The target was ribosome-binding factor A from a Chloroflexota bacterium.

Target sequence: MATYRRERANSFIKEQITLLMQNVVRDLRVNALTVTEVDLTLDRRIARIYVTSYSGEDVLRDGLEGLESAKGVLRKQLSQLLHWRFTPYLEFHPDRSWEYGAHMDALFEQIAAEENERGGSQDEDTADDRDDQFG

Starting antibody Fv, with heavy (HC) and light (LC) chains each numbered sequentially: VH: EVQLVESGGGLVQPGGSLRLSCAASGFDLFRYIIHWVRQAPGKGLEWVASILEILDSTYYADSVKGRFTISADTSKNTAYLQMNSLRAEDTAVYYCARTFLPALAYWGQGTLVTVSS VL: DIQMTQSPSSLSASVGDRVTITCRASQRVSDLPSFAWYQQKPGKAPKLLIYSDDNLFSGVPSRFSGSRSGTDFTLTISSLQPEDFATYYCQQTRAGGPITFGQGTKVEIK

The two are predicted to dock like this:
């Protein structure tokens, strides 16, 4: 019951946010993004919106900056579509699920190789300020 | 492609009832807000009621609350406005409309309801 | 409870004139991001012209434009055409509130 109602809300918000990004937000960086998932918190105070770009990491990062600057307009527009007494705050997150898996596989192989050789390592995945923001 | 067709209007006595239908095509009525908006002869537009089935949400103008009921049958892709305890001031052309974002981009042709003795 | 007041209530203008219609909200509506404009000809349903303050709806001629300044929302027709004879309505929706239309502005071609 709660999962069913939440899935309906997620689906509605995903569709409406996609239309808003295409028709109301005029930032071309935003137009390059695809919404992959919406995850409304159980208390409905936050809608987590996951986005990707098939044009590469730089496009995704620039698009997320565009979304942050448009966050207020997007939330206000969404409030008129939901008609809820409280409109969720919007959080924008990169969807790197396939890249995350490949990165973790490569990291595990690197760790295993270092344990065999006792060689030093570089921790470059946490220094990538763009990748660490995945929520 | 997106079309809305209202029906069910007619002449009715004060205190009577009518049910209006809004048949939708080219989109899934379940997923969009549907509004009823009326226009009395020679007057402006007045919002009446709204439904958003996917969120189980209905809303009514104060002037019709308690007398009108908005509903939908998603298997028929049709919205309804049940109008009870009709009054002369309910005389109007009744439109159904679907949103594009919050704006009302798609309208039916309207159906006339006349409440007169 | 926000009321929308359109100005003027009617006007007459010649083909080619610049026409401006203003819609004013009765209260400051800082939490309301979008107004819309509709055109209605006699015997027809309204047609959407402008959504989200200044976005032109698909198929609407570019001579129509919208703008917003505080509580004032303006529709401009840059060069009036004979087919623009109609009544124009503004509309706003606030968060958690009803849809509100202005009372209408009738535009007559001289």
């Amino acid at each position: 019951m709660a999962t069913y109602r939440r899935e309906r809300a997620n689906s509605f918000i995903k569709e409406q946010i996609t239309l808003l990004m295409q028709n109301v937000v005029r930032d071309l960086r935003v137009n390059a993004l695809t919404v992959t998932e919406v995850d409304l918190t159980l208390d409905r105070r936050i809608a987590r919106i996951y986005v990707t770009s098939y044009s590469g990491e730089d496009v995704l990062r620039d698009g997320l900056e565009g979304l942050e600057s448009a966050k207020g307009v997007l939330r206000k527009q969404l409030s008129q579509l939901l008609h809820w007494r409280f409109t969720p705050y919007l959080e924008f997150h990169p969807d790197r699920s396939w890249e995350y898996g490949a990165h973790m596989d490569a990291l595990f192989e690197q760790i295993a190789a270092e344990e065999n050789e006792r060689g030093g390592s570089q921790d470059e995945d946490t220094a990538d300020d763009r990748d660490d923001q995945f929520g | 492609e997106v079309q809305l067709v209202e029906s069910g209007g007619g002449l009715v006595q004060p205190g009577g009832s009518l049910r209006l239908s809004c048949a939708a095509s080219g989109f899934d009525l379940f997923r969009y807000i549907i509004h009823w908006v009326r226009q009395a002869p020679g007057k402006g537009l007045e919002w009446v009621a709204s439904i958003l089935e996917i969120l189980d949400s209905t809303y009514y103008a104060d002037s019709v609350k308690g007398r009108f009921t908005i509903s939908a049958d998603t298997s028929k892709n049709t919205a309804y406005l049940q109008m009870n305890s009709l009054r002369a001031e309910d005389t109007a052309v009744y439109y159904c409309a679907r949103t594009f974002l919050p704006a009302l981009a798609y309208w039916g042709q309207g159906t006339l309801v006349t409440v007169s003795s | 409870d926000i009321q929308m007041t359109q100005s003027p209530s009617s006007l007459s203008a010649s083909v080619g004139d610049r026409v401006t219609i203003t819609c004013r909200a009765s209260q400051r509506v800082s939490d309301l991001p979008s107004f819309a404009w509709y055109q209605q000809k006699p015997g027809k349903a309204p047609k959407l012209l402008i959504y989200s303050d200044d976005n032109l709806f698909s198929g609407v001629p570019s001579r129509f434009s919208g703008s917003r300044s505080g509580t004032d929302f303006t529709l401009t027709i840059s060069s009036l055409q004979p087919e623009d004879f109609a009544t124009y309505y503004c509309q706003q929706t606030r968060a958690g509130g009803p849809i509100t239309f202005g009372q209408g502005t009738k535009v007559e071609i001289k």

However plausible they seem, all structures and binding effects here are predictions, not measurements.

## Step 1: HC R31E + HC L101I

In the starting template, HC R31 formed a hydrogen bond with target S11 and a salt bridge with E15, while HC L101 rested against target L19 and L20. The mutations were predicted to diminish binding greatly. No reliable pose emerged, but placing glutamate near the acidic E15 was a plausible liability.

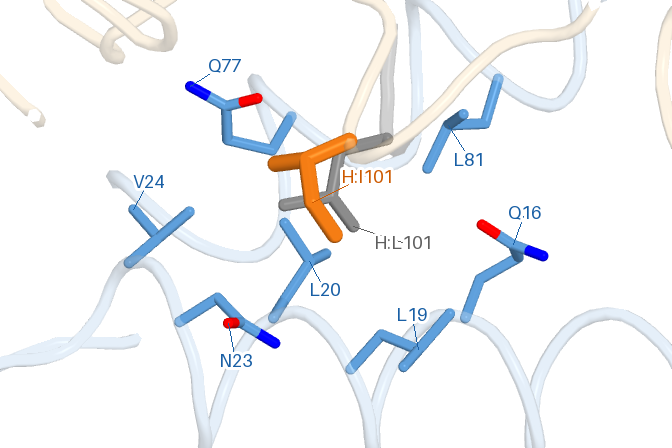
HC L101I overlaid on the template pose near target L19 and L20, with the old side chain gray, the new one orange and target residues blue. Throughout, dashed lines are the polar contacts of just the one model drawn; only those that persist from model to model count as bonds in the text.

## Step 2: LC P33S + LC N55F

LC P33 lay against target Q80, and LC N55 hydrogen-bonded to target R26. The modelled interaction got stronger, making this variant the template. The backbone of LC S33 hydrogen-bonded to target K76, and LC F55 covered target V24 and R26. Either a backbone freed from proline or added nonpolar contact could have helped.

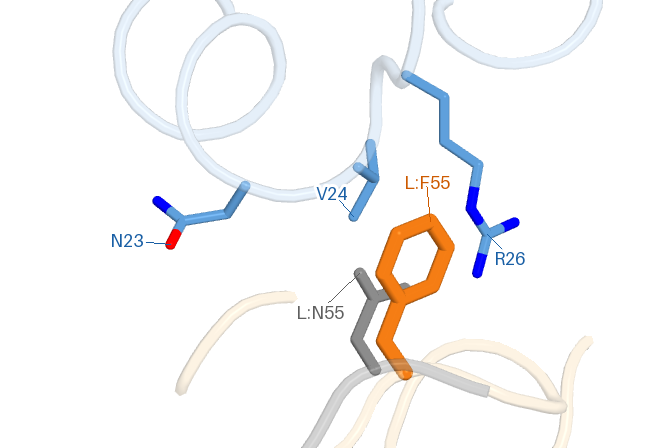
LC N55F beside target N23, V24 and R26.

## Step 3: HC I33V + LC D54Y

HC I33 contacted target L81, and LC D54 formed a salt bridge with target R26. The variant was expected to be a weaker binder and was dropped. The shorter valine hardly reached L81 and the tyrosine found no stable partner, so both losses may have mattered.

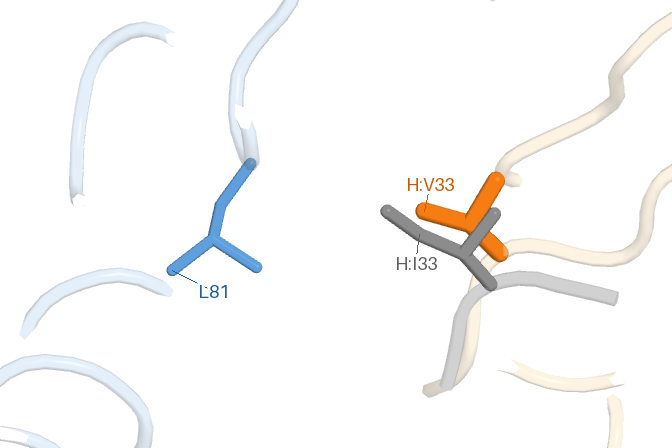
HC I33V next to target L81.

## Step 4: HC L55A + HC Y59F

HC L55 sat against target A9 and F12, and HC Y59 against target H83. The modelled interaction became much weaker, with no dependable pose. Alanine may have left too little side chain to cover F12, though the loss of the tyrosine hydroxyl was not tested separately.

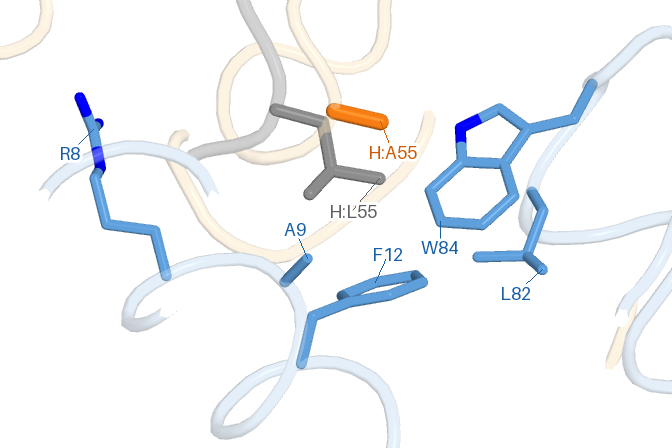
HC L55A near target A9, F12 and W84.

## Step 5: HC I54L + LC Y51E

HC I54 touched target R8 and F12. The framework residue LC Y51 contacted target V24 and hydrogen-bonded to the N23 backbone. This pair was predicted to diminish binding sharply. The pose was uncertain, but replacing an aromatic ring with a charge beside V24 seemed the more disruptive change.

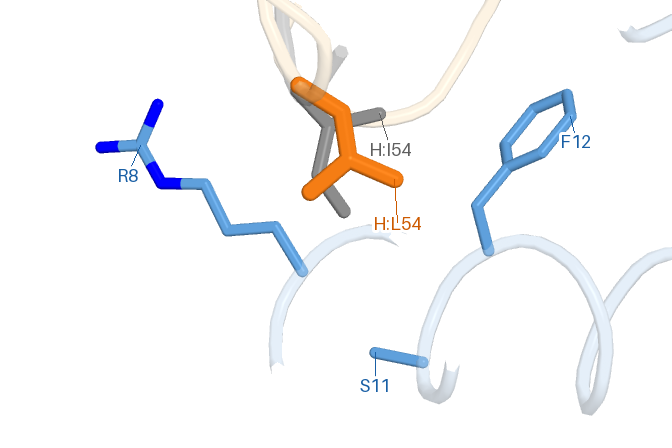
HC I54L overlaid on the template pose by target R8, S11 and F12.

## Step 6: HC Y32K + LC D54W

HC Y32 only grazed target E15, while LC D54 paired with target R26. A far weaker binder was expected. The lysine gained a salt bridge to E15, but the tryptophan scarcely met R26. Both mutations of LC D54 had now accompanied setbacks, suggesting that its negative charge was useful.

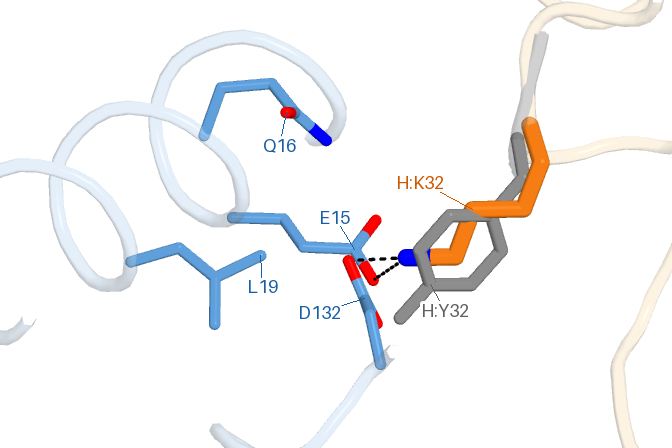
HC Y32K near target E15, Q16 and L19.

## Step 7: HC L55F + HC P102L

HC L55 contacted target A9 and F12, and HC P102 lay on target Q80 and L81. Predicted binding diminished greatly. The phenylalanine additionally reached target L82 and W84, and the leucine kept the proline's partners. However, HC I33 lost target L81, and LC S33 and S34 lost hydrogen bonds to target K76 and Q80. The extra bulk may have displaced these neighbors.

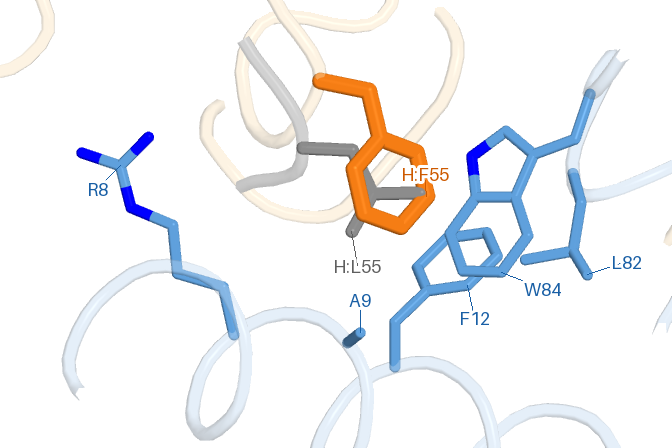
HC L55F among target A9, F12, L82 and W84.

## Step 8: HC L55I + HC L101E

HC L55 covered target A9 and F12, while HC L101 met target L19, L20 and N23. The modelled interaction got far weaker, and no trustworthy pose was found. Burying a carboxylate against two leucines would be costly, making the glutamate the likelier cause.

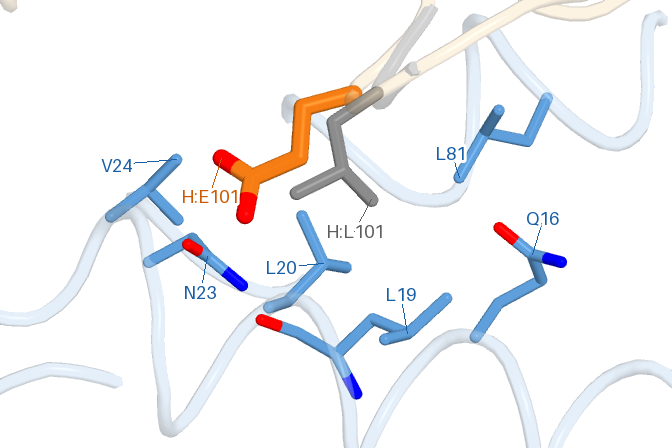
HC L101E overlaid on the template pose near target L19, L20 and N23.

## Step 9: HC P102H + LC A95H

HC P102 touched target Q80 and L81, and LC A95 touched target S79. The result was expected to be a much weaker binder. It could not be placed with confidence; perhaps the histidines were too large for this stretch of the target.

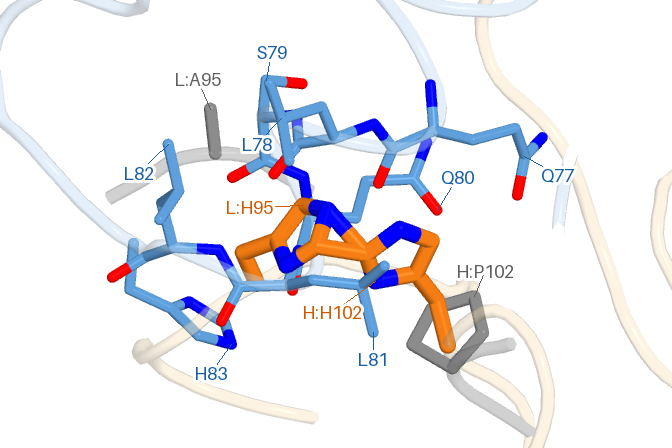
HC P102H + LC A95H overlaid on the template pose by target S79, Q80 and L81.

## Step 10: HC L101F + LC L32V

HC L101 contacted target L19, L20 and N23. LC L32 leaned on target K76, and its backbone hydrogen-bonded to target Q80. The mutations were predicted to diminish binding severely. The phenylalanine extended to target V24, but the valine lost K76, and LC T93 lost a hydrogen bond to Q80. An oversized ring or the shortened LC side chain could have been responsible.

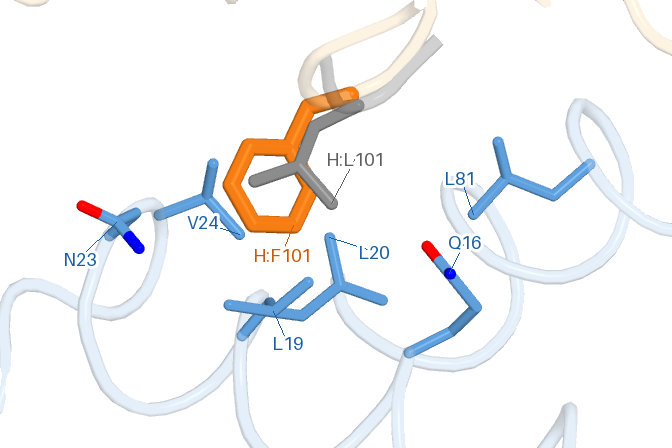
HC L101F against target L19, L20, N23 and V24.

## Step 11: HC L52M + HC F100Y

HC L52 rested on target F12, and HC F100 on target N23. The modelled interaction weakened greatly. Methionine still touched F12 and tyrosine hydrogen-bonded to N23, so the contacts offered no clear explanation.

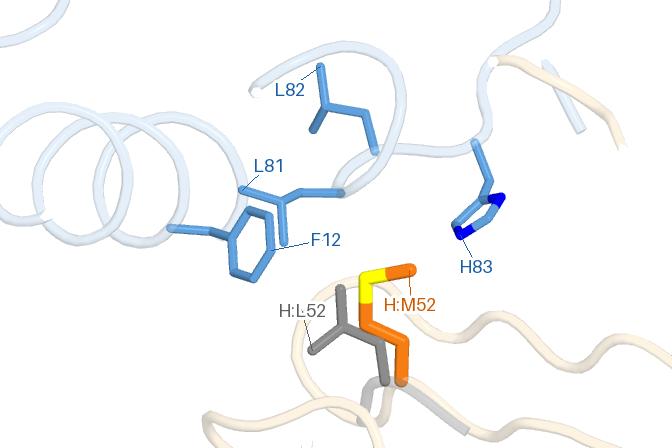
HC L52M near target F12, L81 and H83.

## Step 12: HC L104P + LC A95P

HC L104 had no lasting target contact, while LC A95 touched target S79. This variant was expected to be a stronger binder and became the template. HC P104 also made no stable contact, and LC P95 merely brushed target S79 and Q80. Proline restricts backbone motion, so the benefit may have come from better-organized CDR3 loops.

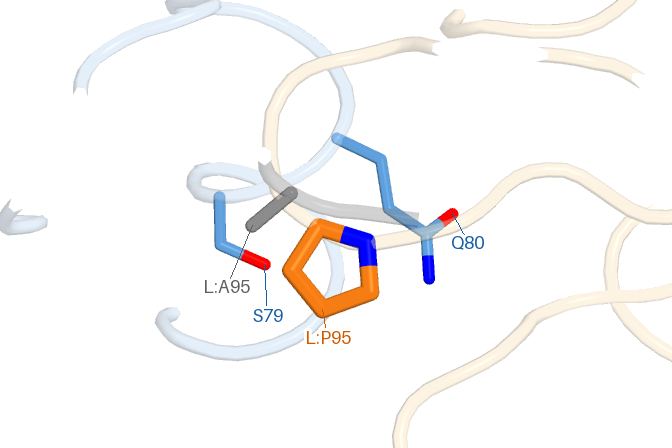
LC A95P beside target S79 and Q80.

## Step 13: HC T99S + LC L32M

HC T99 made no consistent target contact, and LC L32 now offered only its backbone hydrogen bond to target Q80. The pair was predicted to boost binding and was carried into the template. Serine likewise lacked a partner, whereas methionine kept the bond and lay against target K76. Its reach may have helped, consistent with the shorter valine missing K76, although HC T99S could have acted indirectly.

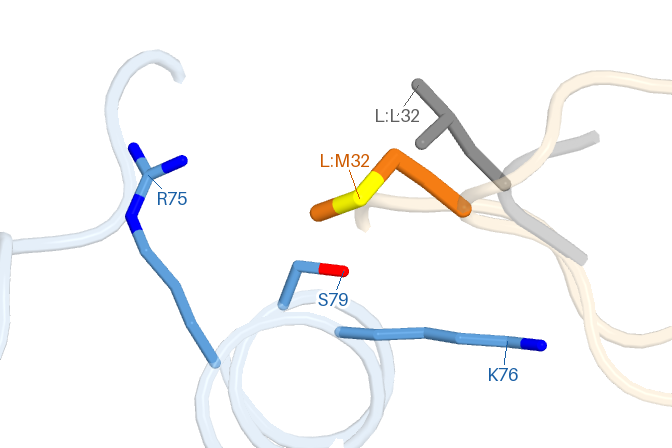
LC L32M near target R75, K76 and S79.

## Step 14: HC L101M + LC T93N

HC L101 sat on target L19 and L20, and LC T93 on target Q80. The modelled interaction got much weaker. Both replacements kept those partners, and methionine added target V24, but LC S34 lost a hydrogen bond to target Q77 and LC Y51 lost its packing against target N23. Small shape changes may have unsettled the surrounding fit.

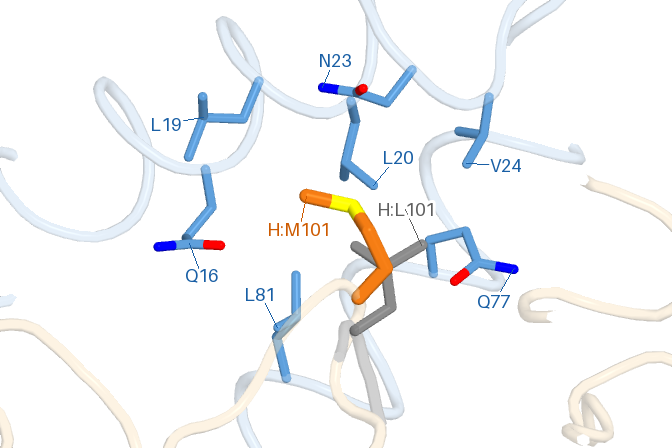
HC L101M by target L19, L20 and V24.

## Step 15: HC L55I + HC P102G

HC L55 contacted target A9 and F12, and HC P102 contacted target Q80 and L81. Predicted binding was essentially unchanged, so the template stayed. Isoleucine traded F12 for target W84, and glycine barely reached L81. This tolerance pointed further toward HC L101E as the problem in step 8, and suggested that HC 102 accepted shrinking more readily than enlargement.

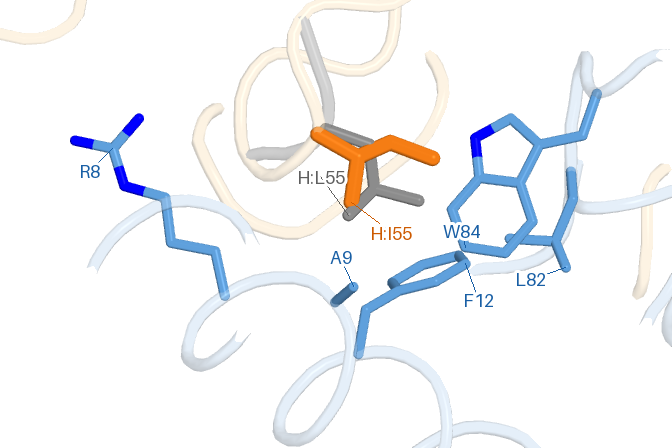
HC L55I near target A9, F12 and W84, with the template overlaid on the new pose.

## Step 16: HC I54W + HC L101F

HC I54 touched target R8 and F12, with a backbone hydrogen bond to R8, while HC L101 covered target L19 and L20. The variant was expected to be a weaker binder and was set aside. Tryptophan added hydrogen bonds to target S11 and the R8 backbone but lost F12. Phenylalanine reached target N23, while LC Y51 stopped packing there. The new contacts apparently did not repay those displaced.

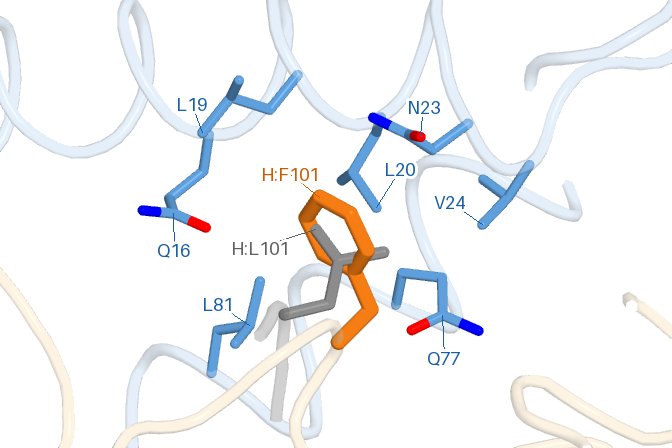
HC L101F near target L19, L20 and N23.

## The resulting design

The best design came from step 13 and carried HC T99S + HC L104P + LC L32M + LC P33S + LC N55F + LC A95P. It was expected to be a far stronger binder than the starting Fv, and its interface was modelled with confidence.

Final sequence: VH: EVQLVESGGGLVQPGGSLRLSCAASGFDLFRYIIHWVRQAPGKGLEWVASILEILDSTYYADSVKGRFTISADTSKNTAYLQMNSLRAEDTAVYYCARSFLPAPAYWGQGTLVTVSS VL: DIQMTQSPSSLSASVGDRVTITCRASQRVSDMSSFAWYQQKPGKAPKLLIYSDDFLFSGVPSRFSGSRSGTDFTLTISSLQPEDFATYYCQQTRPGGPITFGQGTKVEIK

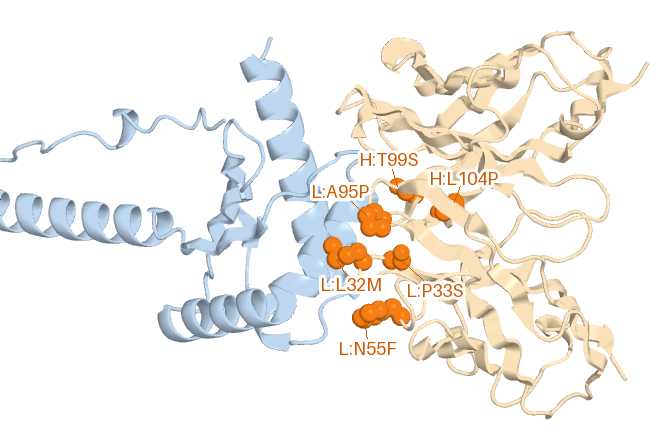
The final complex, with the target pale blue, the binder pale orange and mutated side chains as orange spheres.

## What the predictions favored

The predictions favored medium-sized nonpolar side chains over the target's hydrophobic patches: HC L52, I54 and L55 around target F12, HC I33 and P102 at target L81, and HC L101 on target L19 and L20. Every variant that replaced HC L101 fared worse, though each carried a second mutation. Aromatic rings suited target N23 and V24, where HC F100, LC Y51 and LC F55 gathered.

Complementary charges supported this packing, with HC R31 facing target E15, HC D56 facing target R8, LC D53 facing target K76 and LC D54 facing target R26. Around target K76, Q77 and Q80, the preferred LC loop combined a long, flexible M32 with small polar S33 and S34, and made several hydrogen bonds through its backbone. Prolines at HC 104 and LC 95 were favored as a pair despite little direct contact.

The changes to avoid, as far as paired mutations could show, were acids at HC 31, HC 101 or LC 51, loss of the acid at LC 54, and added bulk at HC 101 or 102. An extra contact often came with weaker predicted binding when established contacts were lost alongside it.